# Minibinder design against an Smr domain-containing protein

The target was an Smr domain-containing protein from a Planctomycetota bacterium, and the sequence used may cover only one domain of it.

Target sequence: MDEQRDPSQAGRKIDLHGLRPEQALRRLFGALQTARVRGWTEVVVITGRGWGNDTGVAVLRGVVEAWLREEQARLVGVKSFSRQSHGGALDVCLRGRGEAERT

The site was a mostly helical surface. One stretch, from E22 to R38, offered hydrophobic side chains (L25, F29, V37) among polar and basic ones (R26, Q33, R38). Another, from V63 to V76, included W67, Q72, L75 and the acidic pair E70 and E71. The binder was a 69-residue minibinder that met this surface with three helices.

Starting binder sequence: QSFFSFLSNEEARRELKGLDDELFRLAMRIFEDGDDSEATRARYREVLRRFFELIDEIGDEEAVKVFEQ

Co-folded model of the target and the binder:
């Protein structure tokens, strides 16, 4: 079981494991909007470790990371992301609600 | 008062859902279609401004119900 950030201050975990990529991106988008409304500056996105050799999990992780890297993610407030050391989740940093896109 | 101040909570959530759907479509236009033009980004920002204006009117608790359905 992964060690989570401080539970009392933890941002929302966004669980995308097992979803097809299109479903995952829709859920990701909604969860990021919730995070912006709530004013959270960090969220954890769970894509799964691939249960060994699960190709579907690798595809899902790749699509989610590609989405987070591109310009539309910046428009929704994503500042950066990094993989957690276990590989099954991403730490995503967000602009706060009062911080518009970078000038 | 904002243009949205006369809506019931149900009407406001419906309007917010429409704005959120438009934001998602624009985001996917950028991601899937490669349309990262200034016009698309400007439209996204315009819709986003209205999105947050409505959230300011109805409050965070009502707003998040739209995204977690």
């Amino acid at each position: 079981m992964d060690e989570q950030r401080d539970p009392s201050q933890a941002g929302r975990k966004i669980d995308l494991h097992g979803l097809r990529p299109e479903q995952a991106l829709r859920r990701l988008f909604g969860a990021l909007q919730t995070a912006r409304v709530r004013g959270w500056t960090e969220v954890v996105v769970i894509t799964g470790r691939g249960w060994g050799n699960d190709t579907g999990v690798a595809v899902l992780r790749g699509v989610v990371e590609a989405w987070l890297r591109e310009e539309q993610a910046r428009l929704v407030g994503v500042k950066s992301f990094s993989r957690q050391s276990h590989g099954g989740a991403l730490d995503v940093c967000l602009r706060g609600r009062g911080e518009a896109e970078r000038t | 008062q904002s243009f949205f101040s006369f809506l019931s909570n149900e009407e406001a959530r419906r309007e917010l859902k429409g704005l959120d759907d438009e934001l998602f479509r624009l985001a996917m236009r950028i991601f899937e279609d490669g349309d990262d033009s200034e016009a698309t980004r400007a439209r996204y920002r315009e819709v986003l401004r209205r999105f947050f204006e409505l959230i300011d009117e109805i409050g965070d608790e009502e707003a998040v119900k739209v995204f977690e359905q």

All structures and binding outcomes described here came from computer prediction, and none was measured. Each variant carried one mutation in the running best and was compared with it, beginning with the starting design.

## 1. V64A

The binder mutation V64A was predicted to be damaging. In helix 3, valine had rested against the target's T34, V37 and R38, whereas alanine only grazed V37 and R38. The binder also lost the salt bridge from D20 to target R26 and the contact from F67 to target G30. A new salt bridge from binder E68 to target R38 apparently did not make up for these losses, and the starting design was kept.

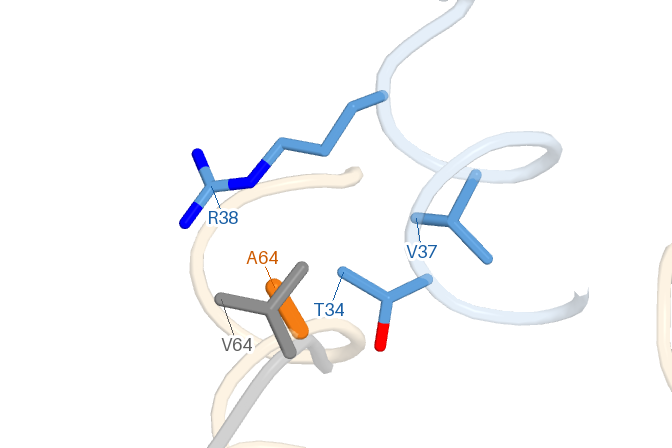
Binder V64A beside target T34, V37 and R38, with the old side chain in gray, the new one in orange and target residues in blue, as in every close-up. Dashes in these pictures mark polar contacts in a single prediction; some don't hold up in repeat predictions, and the text doesn't count them.

## 2. R45E

With R45E in binder helix 2, the modelled interface was essentially unchanged. Arginine and glutamate alike only brushed the target's L75, which probably explains why reversing the charge was tolerated. Elsewhere, the salt bridge between binder D56 and target R97 disappeared at no evident net cost. The mutation was not carried forward.

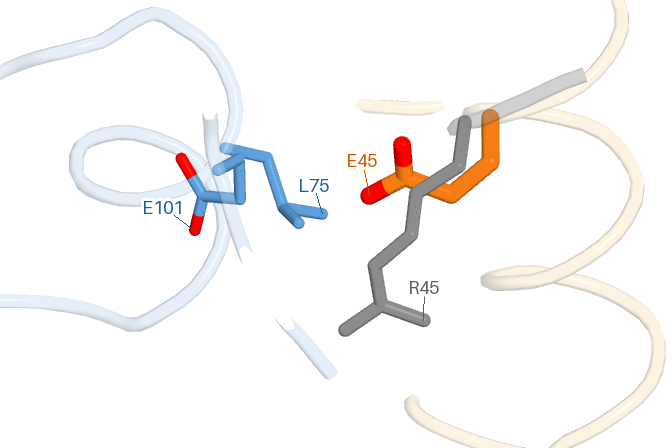
Binder R45E with target L75 and E101.

## 3. F31R

F31R made the modelled interface deteriorate severely. The phenylalanine, in binder helix 1, had nestled among the target's L25, A66, W67, E70 and Q72. With arginine, the binder could not be placed reliably. Despite the acidic residue nearby, this partly hydrophobic patch seemed better suited to a flat nonpolar ring than to a flexible, charged side chain.

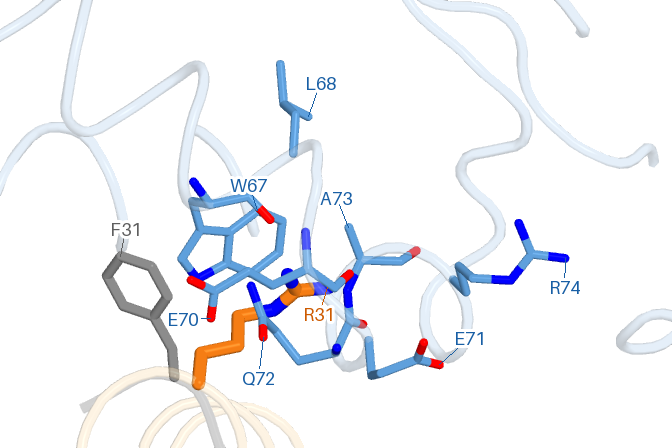
Binder F31R, superimposed on the earlier design's pose, with target W67, E70, E71, Q72 and their neighbours.

## 4. L23N

L23N, also in binder helix 1, was predicted to be highly damaging. Leucine had lain against the ring of target F29, and the asparagine variant had no dependable binding arrangement. A shorter, polar amide is a poor cover for an aromatic surface, so the likely cause was the loss of hydrophobic contact.

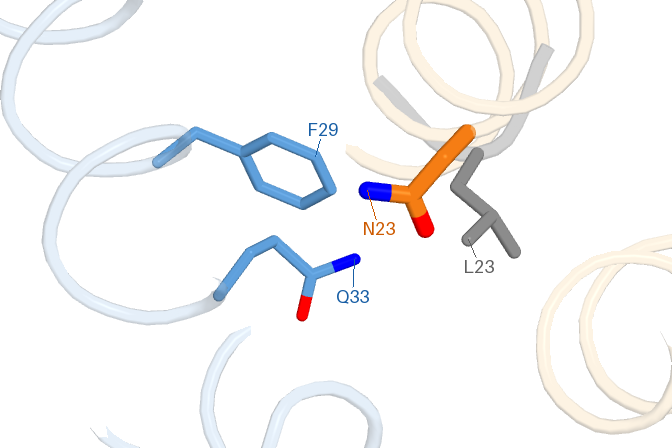
Binder L23N, overlaid on the earlier design's pose, with target F29 and Q33.

## 5. F67H

The modelled interface deteriorated sharply with F67H. From binder helix 3, phenylalanine had covered the target's G30, Q33, T34 and V37, a stretch where the glycine leaves room for a large ring. Histidine is aromatic too, but smaller and more polar, and it left the binder's placement uncertain. Size and hydrophobicity therefore seemed to matter beyond aromatic character alone.

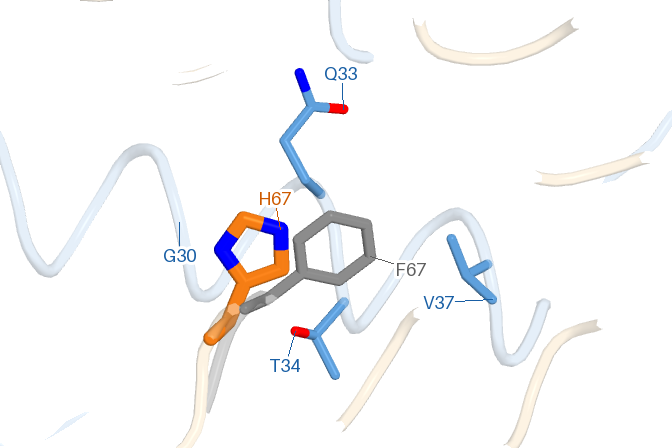
Binder F67H with target G30, Q33, T34 and V37.

## 6. D20N

D20N in binder helix 1 was predicted to be advantageous. Aspartate had formed a salt bridge with target R26 and a hydrogen bond with target Q33. Asparagine, similar in shape but neutral, kept only the hydrogen bond. The contacts did not explain the gain, although the charge may have been dispensable because binder D21 had also paired with R26 in the starting design. This variant became the running best, and the following variants all carried N20.

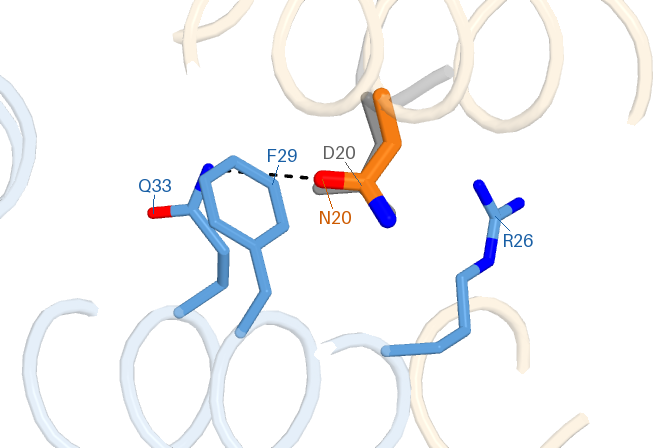
Binder D20N with target R26, F29 and Q33.

## 7. E61Q

E61Q in binder helix 3 caused the modelled interface to deteriorate. Glutamate had made a salt bridge with target R38, while glutamine found no lasting partner. Binder F67 also lost contact with target V37. As in D20N, an acid had become its amide, but here the charge itself appeared useful, perhaps holding helix 3 against the target.

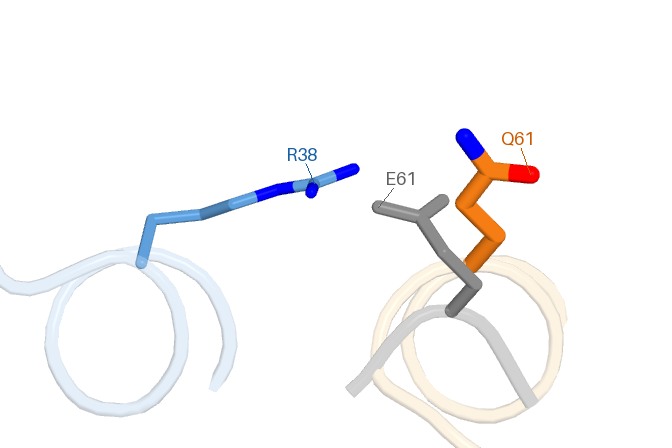
Binder E61Q with target R38.

## 8. F24L

Substituting leucine for phenylalanine in binder helix 1, F24L, was predicted to be damaging. The ring had spanned the target's L25, R26 and F29. Leucine still met R26 and F29 but no longer reached L25. Since the position remained hydrophobic, the decline probably reflected the smaller side chain's reduced coverage.

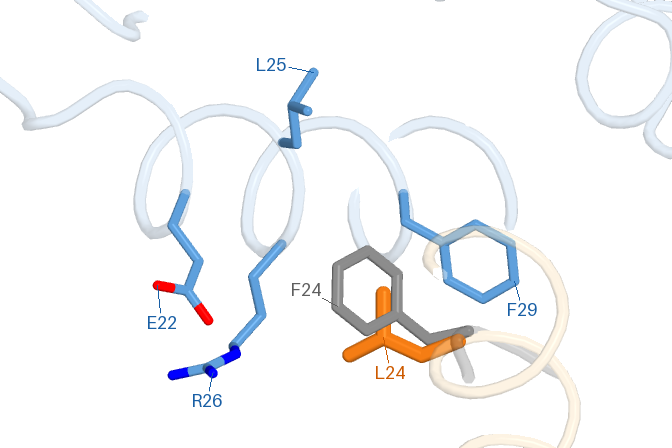
Binder F24L with target E22, L25, R26 and F29.

## 9. D60G

With D60G in binder helix 3, the modelled interface deteriorated greatly. Aspartate had leaned on target V37 and formed a salt bridge with target R97, whereas glycine kept just a faint contact with V37. Binder I30 also came away from target Q72, and binder F67 from V37.

Helix 2 did gain contacts: binder Y44 met target Q72 and hydrogen-bonded to its backbone, and binder L48 met target L75. These changes suggested a shift of the whole binder, possibly encouraged by glycine's flexibility, that cost more than it gained.

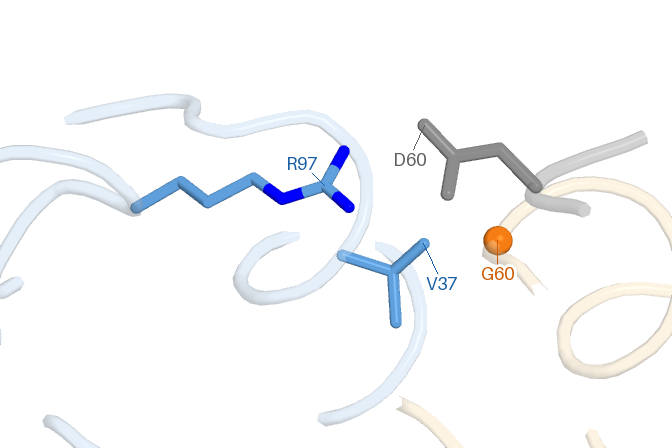
Binder D60G with target V37 and R97.

## 10. V64A with N20 present

V64A, now made in the binder carrying N20, was predicted to be severely damaging. Valine's contacts with the target's T34, V37 and R38 gave way to a complex too uncertain to interpret. Alanine fared poorly in both backgrounds, consistent with a methyl group being too small here, though the contacts did not show why the penalty was larger this time.

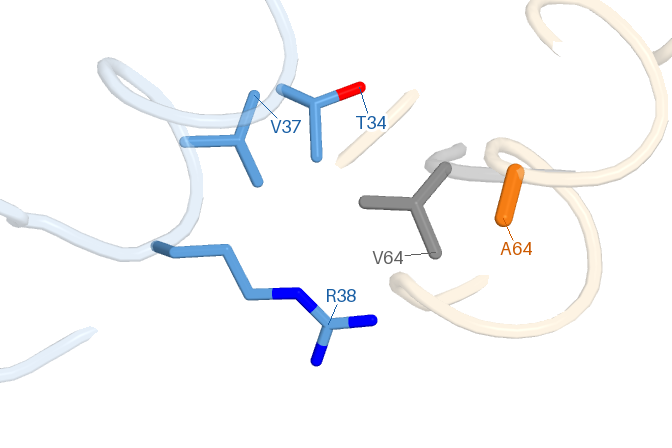
Binder V64A in the N20 background, with target T34, V37 and R38.

## 11. A27E

For A27E in binder helix 1, the prediction was a steep deterioration of the interface. The small alanine had sat against target Q72, and with glutamate no reliable complex emerged. The long, charged side chain may have been hard to accommodate near the target's F29, W67 and V76, nonpolar residues that could not offset its charge.

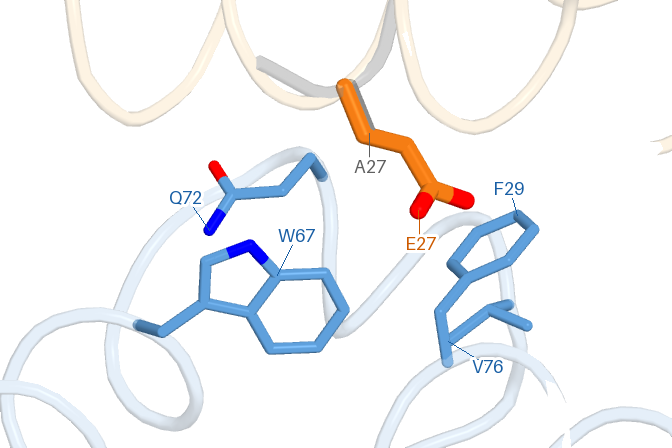
Binder A27E, superimposed on the earlier design's pose, with target F29, W67, Q72 and V76.

## 12. I55D

I55D in binder helix 2 was predicted to do major damage. Isoleucine had made a hydrophobic contact with target V37, and the aspartate variant could not be positioned with confidence. A carboxylate is a poor partner for valine, and any attraction to the nearby target R97 was apparently insufficient. Aspartate's low helix propensity may also have contributed.

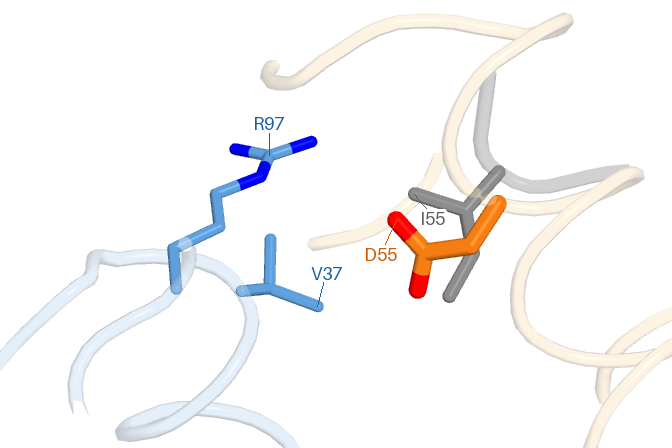
Binder I55D, overlaid on the earlier design's pose, with target V37 and R97.

## 13. F24Q

The modelled interface deteriorated drastically when binder position 24 received glutamine, F24Q. The ring's contacts with the target's L25, R26 and F29 were not replaced by any trustworthy arrangement. Glutamine fared worse than leucine had, plausibly because it gave up hydrophobic character as well as the ring.

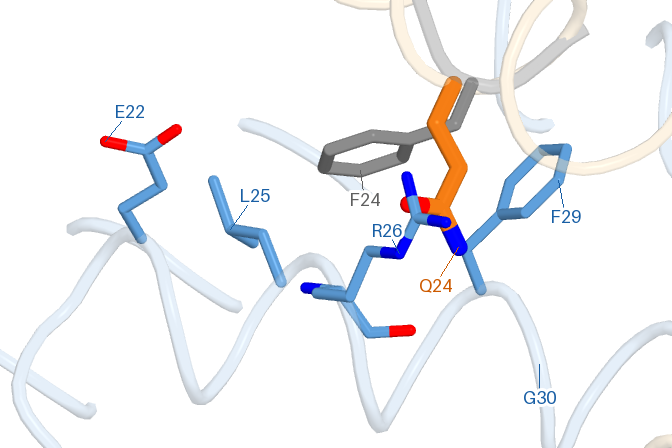
Binder F24Q, superimposed on the earlier design's pose, with target E22, L25, R26, F29 and G30.

## 14. I30M

I30M in binder helix 1 was predicted to be tolerated, leaving the design about level with the running best. Isoleucine had pressed against target Q72, which methionine only skimmed. Contacts from binder R41 to target E71 and from binder F67 to target V37 also lapsed. Close packing at position 30 seemed not to be essential, but the mutation offered no advantage and was not kept.

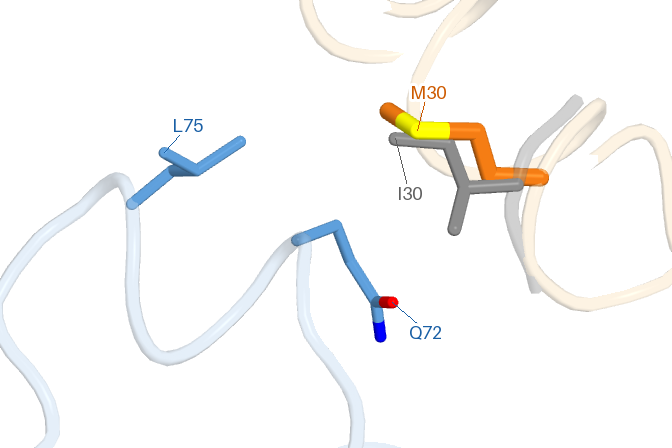
Binder I30M with target Q72 and L75.

## 15. F24M

The binder mutation F24M was predicted to be very damaging. Where phenylalanine had bridged the target's L25, R26 and F29, methionine left the mode of binding unresolved. Leucine, glutamine and methionine had all fallen short, suggesting that hydrophobicity alone could not replace a broad, rigid ring. Methionine's greater flexibility might explain why it fared worse than leucine.

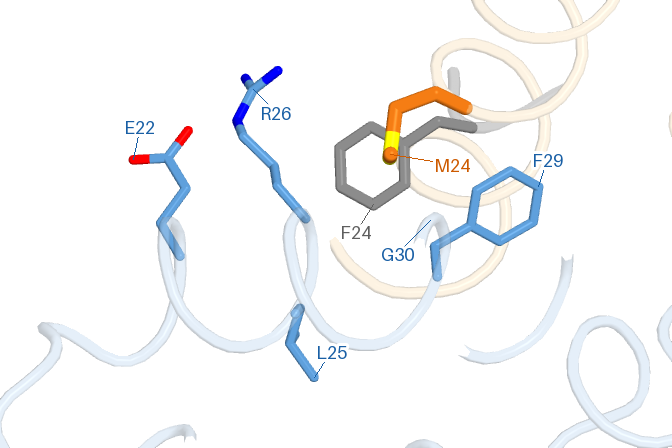
Binder F24M with target E22, L25, R26, F29 and G30.

## 16. A27N

With A27N in binder helix 1, the modelled interface improved. Alanine had contacted only target Q72. Asparagine kept that contact, reached target W67 and formed a hydrogen bond with it. Set beside A27E, this suggested that the position had room for a compact, neutral polar group, though not for a longer, charged one.

Helix 2 also engaged further, with binder Y44 meeting target Q72, binder L48 meeting target L75, and binder R45 forming a salt bridge with target E71. In exchange, the binder lost the hydrogen bond from N20 to target Q33, the contact from F24 to target F29, and the packing of R41 against target E71. The gain may thus have come from this rearrangement as well as the new hydrogen bond. The variant became the running best.

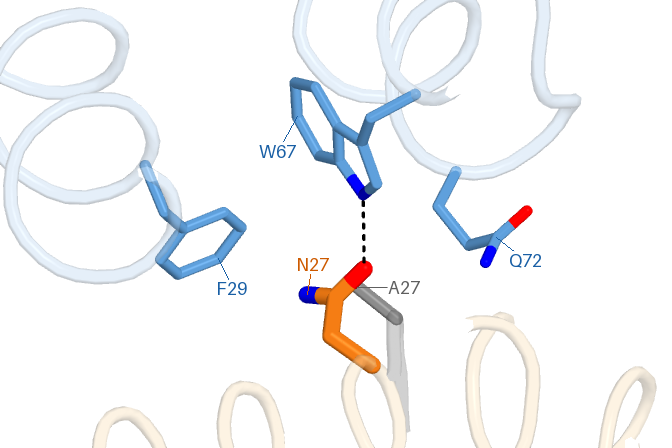
Binder A27N with target F29, W67 and Q72.

## The final design

The best design overall carried D20N and A27N. Its modelled interface was greatly improved over the start and was predicted with confidence.

Final binder sequence: QSFFSFLSNEEARRELKGLNDELFRLNMRIFEDGDDSEATRARYREVLRRFFELIDEIGDEEAVKVFEQ

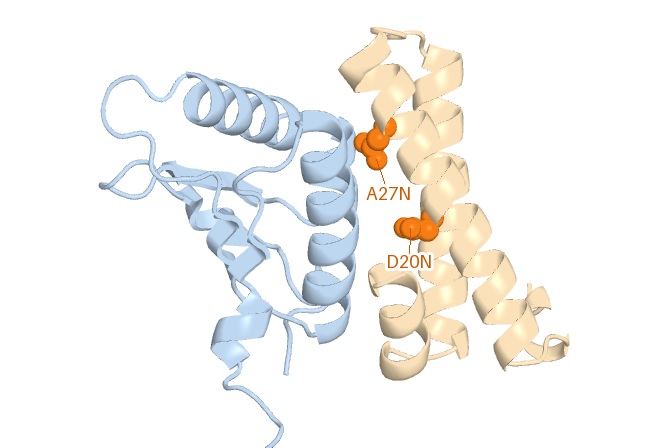
The whole final complex, with the target in pale blue, the binder in pale orange and the side chains that differ from the start as orange spheres.

## What this target wants from a binder

In helix 1, the predictions favored large nonpolar side chains: binder L23 against target F29, binder F24 by target R26, and binder F31 among the target's L25, V63, A66, W67 and E70. Between these, they favored asparagine at binder position 27, hydrogen-bonded to target W67. At binder position 20, neutral asparagine was preferred to aspartate.

Around the target's T34, V37 and R38, the predictions favored keeping the binder's hydrophobic I55, V64 and F67, although only F67 retained clear contacts in the final model. They also favored binder D60 beside target V37 and the negative charge of binder E61 opposite target R38.

In the final helix 2, binder Y44, L48, F51 and F52 covered the target's Q72, L75, V76, Q33 and R36, while binder R41 and R45 paired with the acidic patch at target E70 and E71. Of these, only position 45 was varied. Like position 30, it tolerated a substitution, but that was before its salt bridge had formed.

The predictions argued against polar or charged replacements at binder positions 23, 24, 31, 55 and 67, and against trading the ring at 24 for leucine or methionine. They likewise disfavored shrinking the side chain at 60 or 64, neutralizing 61, or placing glutamate at 27.